The target is bacterial steroid delta-isomerase: MSYWDADAEYYAHPNDLLAKGADAIRQRHIARFQEPDLFGQLERRDVLGGFVIDHELVTRNFPGGKAQVKVVAIYELRHGKIARAWFIVGAPTPVE

The starting nanobody, numbered sequentially along its chain: EVQLVESGGGLVQPGGSLRLSCAASGFTFDNYVYAWFRQAPGKEREGVSGILPSLGRTYYADSVKGRFTISSDNAKNTVYLQMNSLRPEDTAVYYCARAFLLSLRDLGPSYWDYWGKGTLVTVSS

Backbone model:
């Protein structure tokens, strides 16, 4: 069973809606895991009043080569499922 | 409102040049990677060039390397495609697209989350 609510919303922070519905969100994650050398490290997780806040370092391919991106993912939980998510991305930095 | 507005298309003779612009608005420009795609009549849409504006890193399809240059003016939220040494096979509708920094793997169309309406480039005598 999906951990996304059926009507979940996936945002680039603050309000750029990128996907709606568990199926659309799942497809984004499947495609990302098929990427060669994609790598994400969870560096910190906080739980705060119905929210989960993850700090990640993501290494992935971009036009012109690999780069790392610091990410803060904010998940709003309702009834044990993710109702909304916001992703804050830092400026990419090259990987040598 | 999210917008990508292409401009600069037109009719040009073989060997000529055009500069396409893609003006972005309604979202945080720096959160995205940008690409140009094109679709010729009767053909599938294909990737042409991509740019990561924060690092200035670029990608080009083999068919356009050495002739096309992608660039960005980050202060103006605009992506450009300078097209030189144009050939009849470059005739197509050119589309600007964006992908969130966490979404992009390839220039394949299934990863791009917003598309402009396109601008027509015709290369003909």
């Amino acid at each position: 069973m999906s951990y996304w609510d059926a009507d979940a919303e996936y945002y680039a922070h603050p309000n750029d809606l990128l996907a709606k519905g568990a199926d659309a969100i799942r497809q984004r994650h499947i495609a990302r895991f098929q990427e060669p050398d994609l790598f994400g490290q969870l560096e910190r997780r906080d739980v705060l009043g119905g929210f989960v806040i993850d700090h990640e370092l993501v290494t992935r391919n971009f036009p012109g080569g690999k780069a790392q991106v610091k990410v803060v993912a904010i998940y709003e939980l309702r009834h044990g499922k993710i109702a909304r998510a916001w992703f804050i991305v830092g400026a990419p930095t090259p990987v040598e | 409102e999210v917008q990508l507005v292409e401009s600069g298309g037109g009719l040009v003779q073989p060997g000529g040049s055009l500069r396409l612009s893609c003006a972005a608005s309604g979202f945080t420009f720096d959160n995205y990677v940008y690409a140009w795609f094109r679709q010729a009549p009767g053909k599938e849409r294909e990737g042409v060039s991509g740019i990561l504006p924060s690092l200035g890193r670029t990608y080009y399809a083999d068919s356009v390397k050495g002739r096309f240059t992608i660039s960005s003016d980050n202060a103006k939220n605009t992506v450009y495609l300078q097209m030189n040494s144009l050939r009849p096979e470059d005739t197509a509708v050119y589309y600007c697209a964006r992908a969130f920094l966490l979404s992009l793997r390839d220039l394949g169309p299934s990863y791009w989350d917003y598309w402009g309406k396109g601008t027509l480039v015709t290369v003909s005598s």

None of these binders has been made or tested, so all structures and binding effects are predictions.

Problem: Does Arg105Tyr, in the binder's CDR3, cost any predicted binding?

Solution: No, modelled binding holds about level. Arginine only grazes the target's Arg60, while tyrosine rests against its Pro63. The new contact brings no clear advantage, so the starting design remains the current lead.

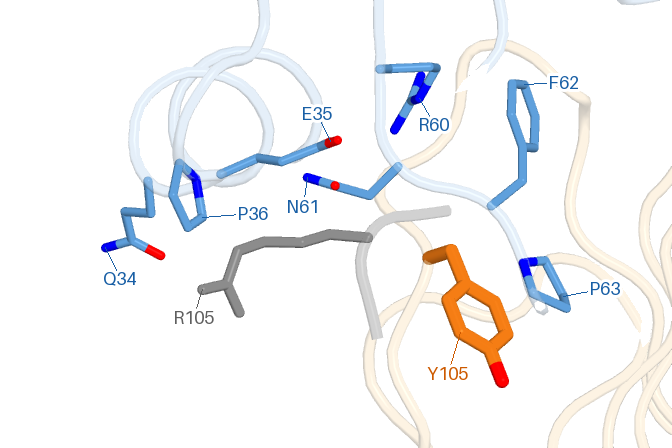
Arg105Tyr near target Arg60 and Pro63, with the old side chain gray, the new one orange and target residues blue. Each close-up shows one of several predicted models, with close polar atoms joined by dashes; a bond that most other predictions lack is treated as absent in the text.

Problem: Is predicted binding better after Leu104Gly, Arg105Tyr and Asp106Arg in CDR3?

Solution: Yes, far better, and this becomes the current lead. Tyr105 now lies against the target's Phe62 and Pro63 and makes a backbone-to-backbone hydrogen bond with its Asn61. Asp106 had no steady partner, whereas Arg106 forms a salt bridge with target Glu35. Position 104 hardly touches the target before or after, though glycine may let the loop settle differently. Tyrosine alone was neutral, so the gain appears to need at least one of its companions.

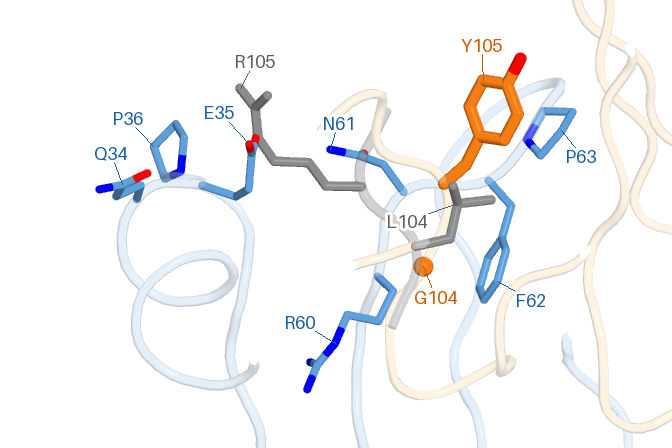
Leu104Gly and Arg105Tyr beside target Asn61, Phe62 and Pro63.

Problem: Would you expect Leu55Phe in CDR2, with Phe100Tyr and Tyr111Asp in CDR3, to destabilise the complex?

Solution: Yes, likely severely, and no reliable binding pose emerges. In the current lead, Leu55 meets the target's Pro92 and Pro94, Phe100 its Ala12, Leu18, Phe87 and Val89, and Tyr111 its Ala31. Adding bulk, a hydroxyl and a charge at these nonpolar contacts could each do harm.

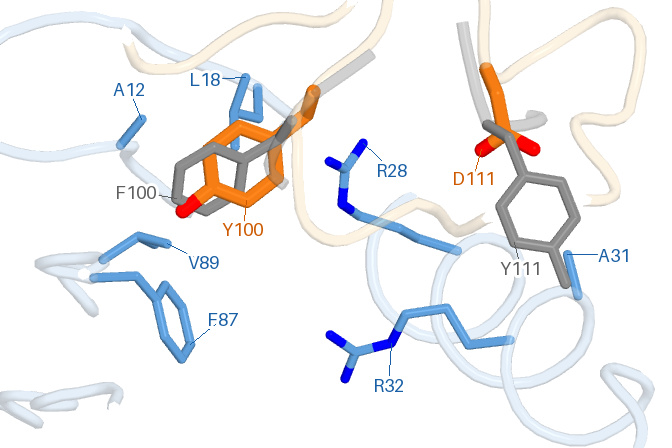
Phe100Tyr and Tyr111Asp with target Leu18, Ala31, Phe87 and Val89.

Problem: Were the binder to carry Ile51Leu and Arg57Asn in CDR2 and Phe100Asp in CDR3, how would it fare?

Solution: Likely far worse than the current lead, with no trustworthy pose. Ile51 was peripheral, and Arg57 lay along the target's Gly64 and Pro94. Putting a charge in Phe100's hydrophobic pocket is a plausible culprit, but it is not tested alone.

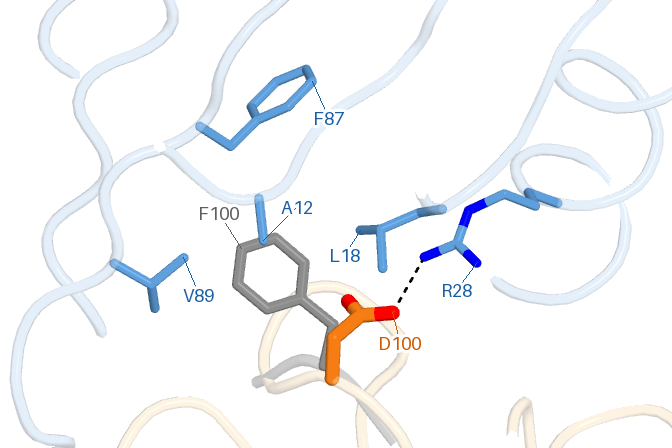
Phe100Asp among target Ala12, Leu18, Phe87 and Val89.

Problem: Could Arg57Gln and Tyr59Arg in CDR2, plus Ser110Pro in CDR3, boost predicted affinity?

Solution: No, they likely reduce it sharply. Gln57 touches the target's Pro63 and Gly64 but no longer reaches Pro94. Arg59 keeps tyrosine's contact with target Pro63, and Pro110 gains one with target Arg28. Meanwhile the binder's Tyr105 loses its backbone bond and Arg106 stops packing against target Glu35, perhaps because proline reshapes CDR3.

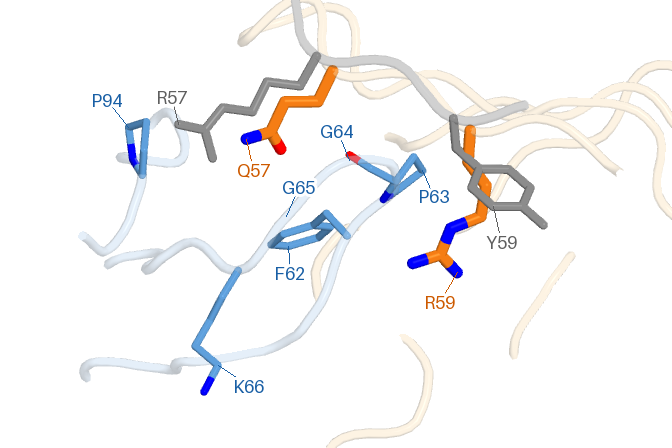
Arg57Gln and Tyr59Arg near target Pro63, Gly64 and Pro94.

Problem: Does Ser103Thr in CDR3 cost any predicted binding?

Solution: No, modelled binding improves, and the substitution joins the current lead. Both serine and threonine hydrogen-bond to the target's Arg28, so the contacts don't explain the gain. Threonine's extra methyl group may help steady the loop.

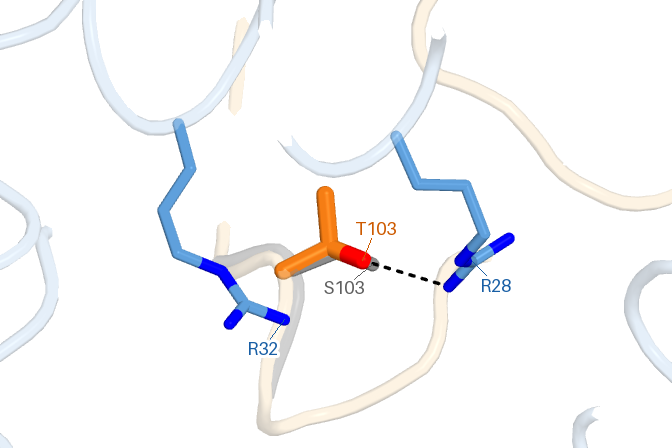
Ser103Thr beside target Arg28 and Arg32.

Problem: Is predicted binding better after Leu101Phe in CDR3?

Solution: No, it is far worse. Phenylalanine keeps leucine's contacts with the target's Phe62, Val89 and Pro92, adding Val69 and a backbone hydrogen bond to Arg60. But its neighbours pay: Leu102 trades target Val58 for Val71, and Tyr105 and Arg106 lose their hydrogen bonds to the backbones of target Asn61 and Ala31. The larger ring seems to push the loop out of place.

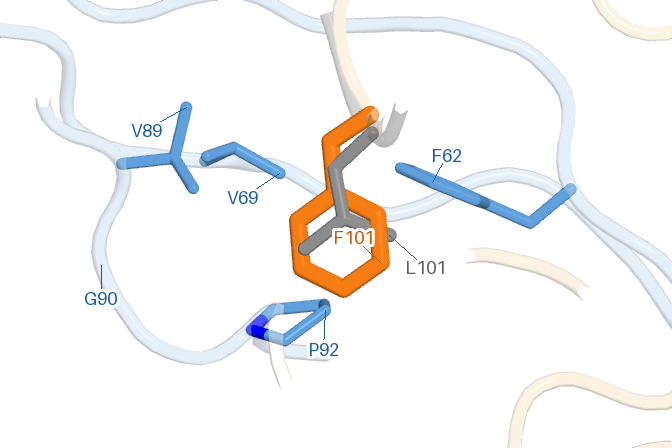
Leu101Phe among target Phe62, Val69, Val89 and Pro92.

Problem: Would you expect Phe100Val, Thr103Ser and Arg106Ile, all in CDR3, to destabilise the complex?

Solution: Yes, likely badly, and the pose becomes uncertain. Serine undoes the previous gain, valine probably underfills Phe100's pocket, and isoleucine lacks the side-chain donors with which arginine can bond to the target's Ala31 backbone.

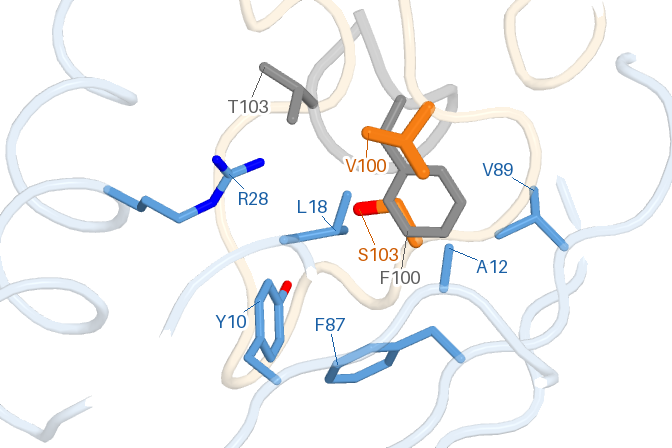
Phe100Val and Thr103Ser with target Leu18, Arg28, Phe87 and Val89.

Problem: Were the binder to carry Gly50Arg and Tyr59Phe in CDR2 and Arg106Tyr in CDR3, how would it fare?

Solution: Likely far worse than the current lead, without a dependable pose. Gly50 and Tyr59 both sat by the target's Pro63, where an added arginine may not fit. Tyr106 also removes the positive charge beside target Glu35. These effects can't be separated.

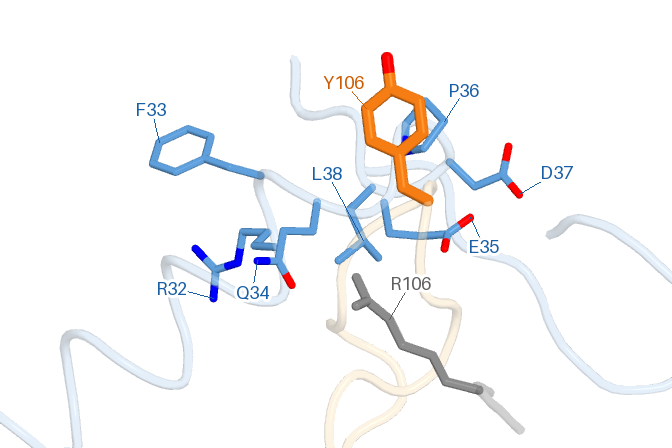
Arg106Tyr, laid onto the earlier design's pose, near target Gln34, Glu35 and Pro36.

Problem: Could Leu52Thr in CDR2 boost predicted affinity?

Solution: No, it likely reduces it. Leucine sits against the target's Phe62 and Pro92, which the shorter, more polar threonine only brushes. This patch appears to want a longer hydrophobic side chain. The binder's Arg106 also loses its bond to target Ala31.

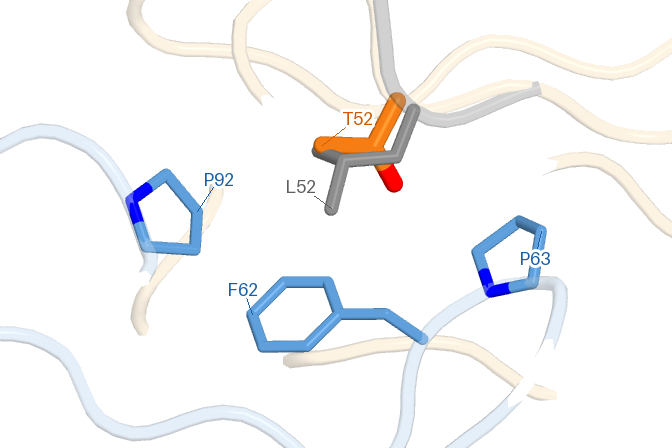
Leu52Thr facing target Phe62, Pro63 and Pro92.

Problem: Do Leu101Phe, Leu102Ala and Tyr111Leu in CDR3 cost any predicted binding?

Solution: Yes, a great deal. Phe101 again reaches the target's Val69, and Leu111 keeps tyrosine's contact with its Ala31. Ala102 gives up leucine's packing on target Val58 and Phe87 and the backbone bond to Arg60. Tyr105 and Arg106 lose their hydrogen bonds again, so shrinking the residue next to Phe101 offers no rescue here.

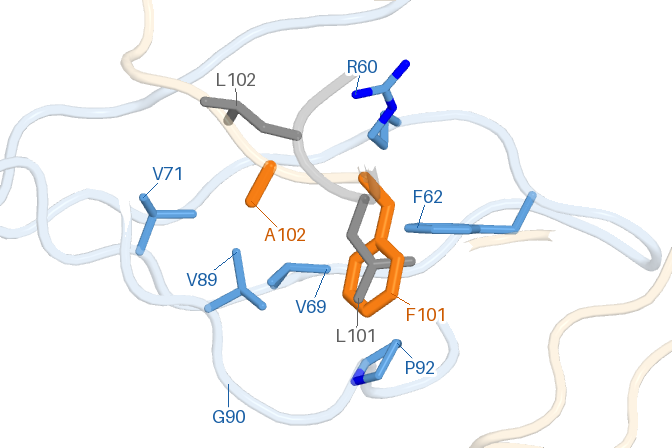
Leu101Phe and Leu102Ala with target Arg60, Phe62, Val69 and Val89.

Problem: Is predicted binding better after Val33Leu in CDR1, with Leu52Thr and Tyr59Glu in CDR2?

Solution: No, it is worse. Leu33 and Thr52 both hold on to the target's Phe62, but lose its Pro63 and Pro92 respectively. Glu59 stays on target Pro63 and adds a hydrogen bond to the Gly64 backbone. Leu52Thr was already unfavourable alone and may account for the drop.

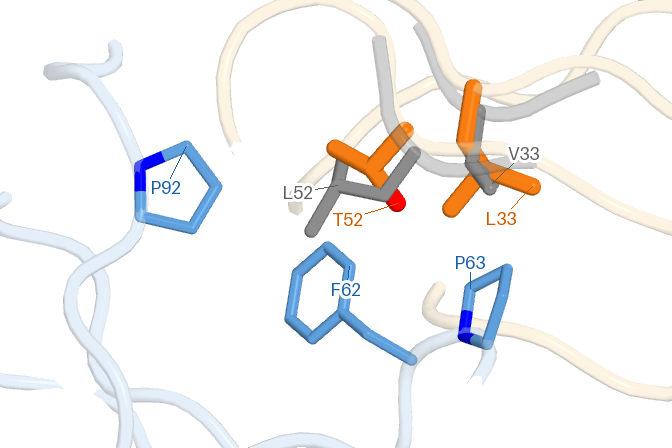
Leu52Thr and Val33Leu beside target Phe62, Pro63 and Pro92.

Problem: Would you expect Gly104Asn in CDR3 to destabilise the complex?

Solution: Yes, the complex is likely less stable. Where glycine hardly touched the target, asparagine meets its Leu38 and hydrogen-bonds to its Asn61. Elsewhere, Val33 loses target Phe62, Leu102 shifts from target Val58 to Val71 and Val89, and Arg106 loses its bond to target Ala31. Glycine's small size or flexibility may be worth more than direct contacts here.

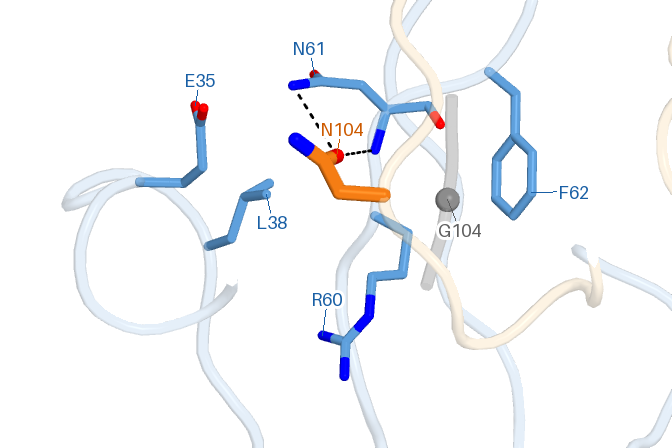
Gly104Asn near target Leu38 and Asn61.

Problem: Were the binder to carry Gly26His in CDR1, with Arg57Leu and Tyr59Thr in CDR2, how would it fare?

Solution: Likely far worse than the current lead. Position 26 makes no steady contact either way, and Thr59 still touches the target's Pro63. Leu57 gives up arginine's contacts with target Gly64 and Pro94. Lost reach may matter, though the other substitutions could contribute.

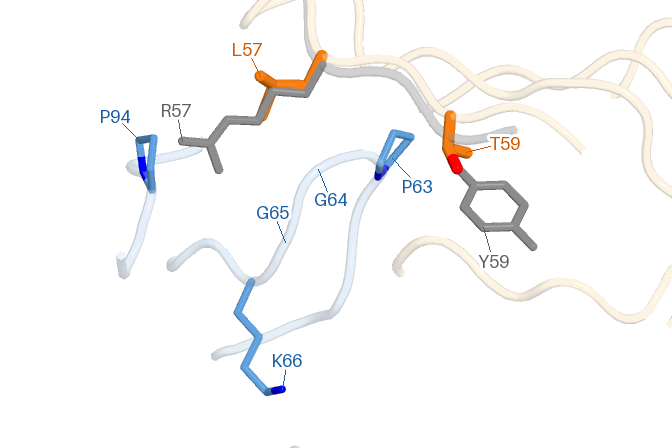
Arg57Leu and Tyr59Thr near target Pro63, Gly64 and Pro94.

Problem: Could Val33Met in CDR1, Ser54Met in CDR2 and Leu101Asp in CDR3 boost predicted affinity?

Solution: No, they likely cut it steeply, leaving no reliable pose. Ser54 was marginal, but Val33 and Leu101 both packed against the target's Phe62. Aspartate probably suits that greasy surface poorly, and Met33 may crowd it.

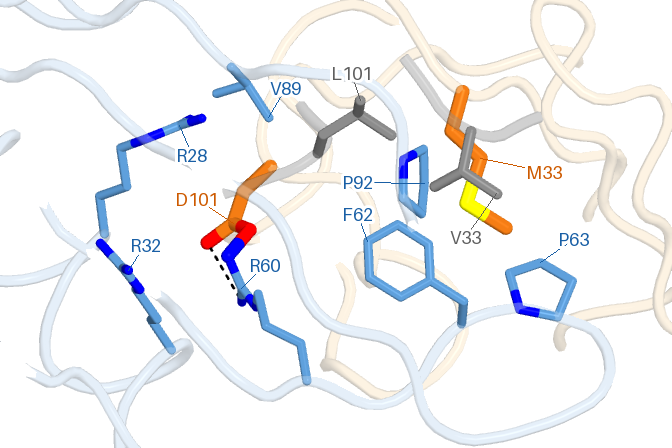
Leu101Asp and Val33Met around target Phe62, Val89 and Pro92.

Problem: Do Tyr32Lys in CDR1, Gly50Trp in CDR2 and Leu102Val in CDR3 cost any predicted binding?

Solution: Yes, heavily, and no convincing pose is found. Lysine replaces a tyrosine that hydrogen-bonded to the target's Asp16, tryptophan adds bulk near its Pro63, and valine may fall short of its Val58 and Phe87. No single cause is established.

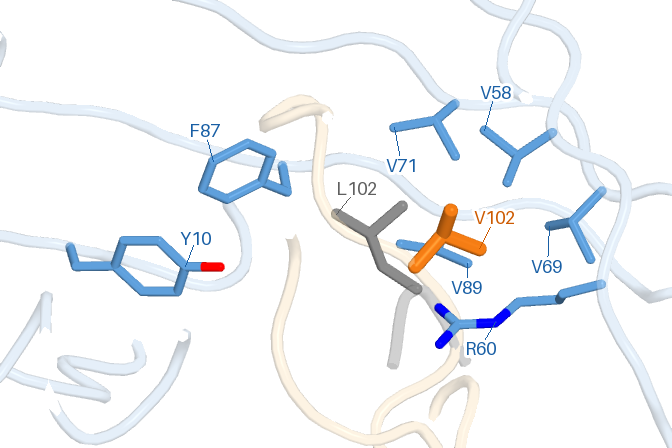
Leu102Val among target Val58, Arg60, Val71 and Phe87.

The best design carries Ser103Thr, Leu104Gly, Arg105Tyr and Asp106Arg, and is predicted to bind far better than the starting nanobody: EVQLVESGGGLVQPGGSLRLSCAASGFTFDNYVYAWFRQAPGKEREGVSGILPSLGRTYYADSVKGRFTISSDNAKNTVYLQMNSLRPEDTAVYYCARAFLLTGYRLGPSYWDYWGKGTLVTVSS

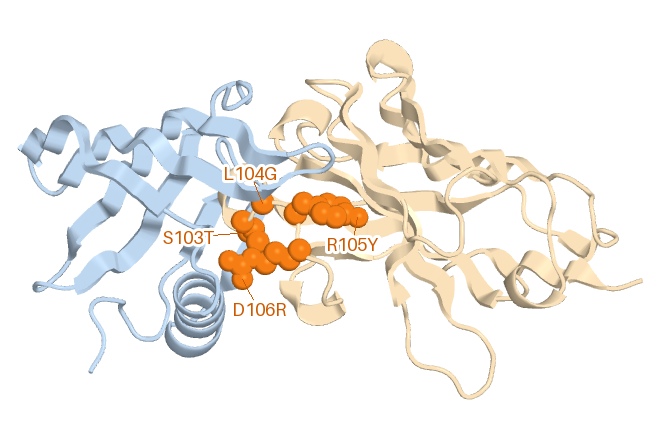
The final complex, with the target pale blue, the binder pale orange and the changed side chains as orange spheres.

For this target, the predictions favor a well-fitted hydrophobic core in CDR3. Binder Phe100 fills the pocket of target Ala12, Leu18, Phe87 and Val89, Leu101 covers target Phe62, Val89 and Pro92, and Leu102 meets target Val58 and Phe87. Further along, they favor threonine at 103 bonding to target Arg28, glycine at 104, tyrosine at 105 over target Phe62 and Pro63, and arginine at 106 by target Ala31 and Glu35. From the other loops, Val33, Leu52, Leu55, Tyr59 and the long Arg57 cover the target's Phe62 to Gly64 stretch and its Pro92 and Pro94.

The clearest substitutions to avoid, each tested alone, are phenylalanine at 101, threonine at 52 and asparagine at 104. Charges in the hydrophobic core, bulk at 50 and shorter side chains at 57 also look unfavourable, though only tested in combination. In these models, a new contact is a poor bargain when it disturbs those already in place.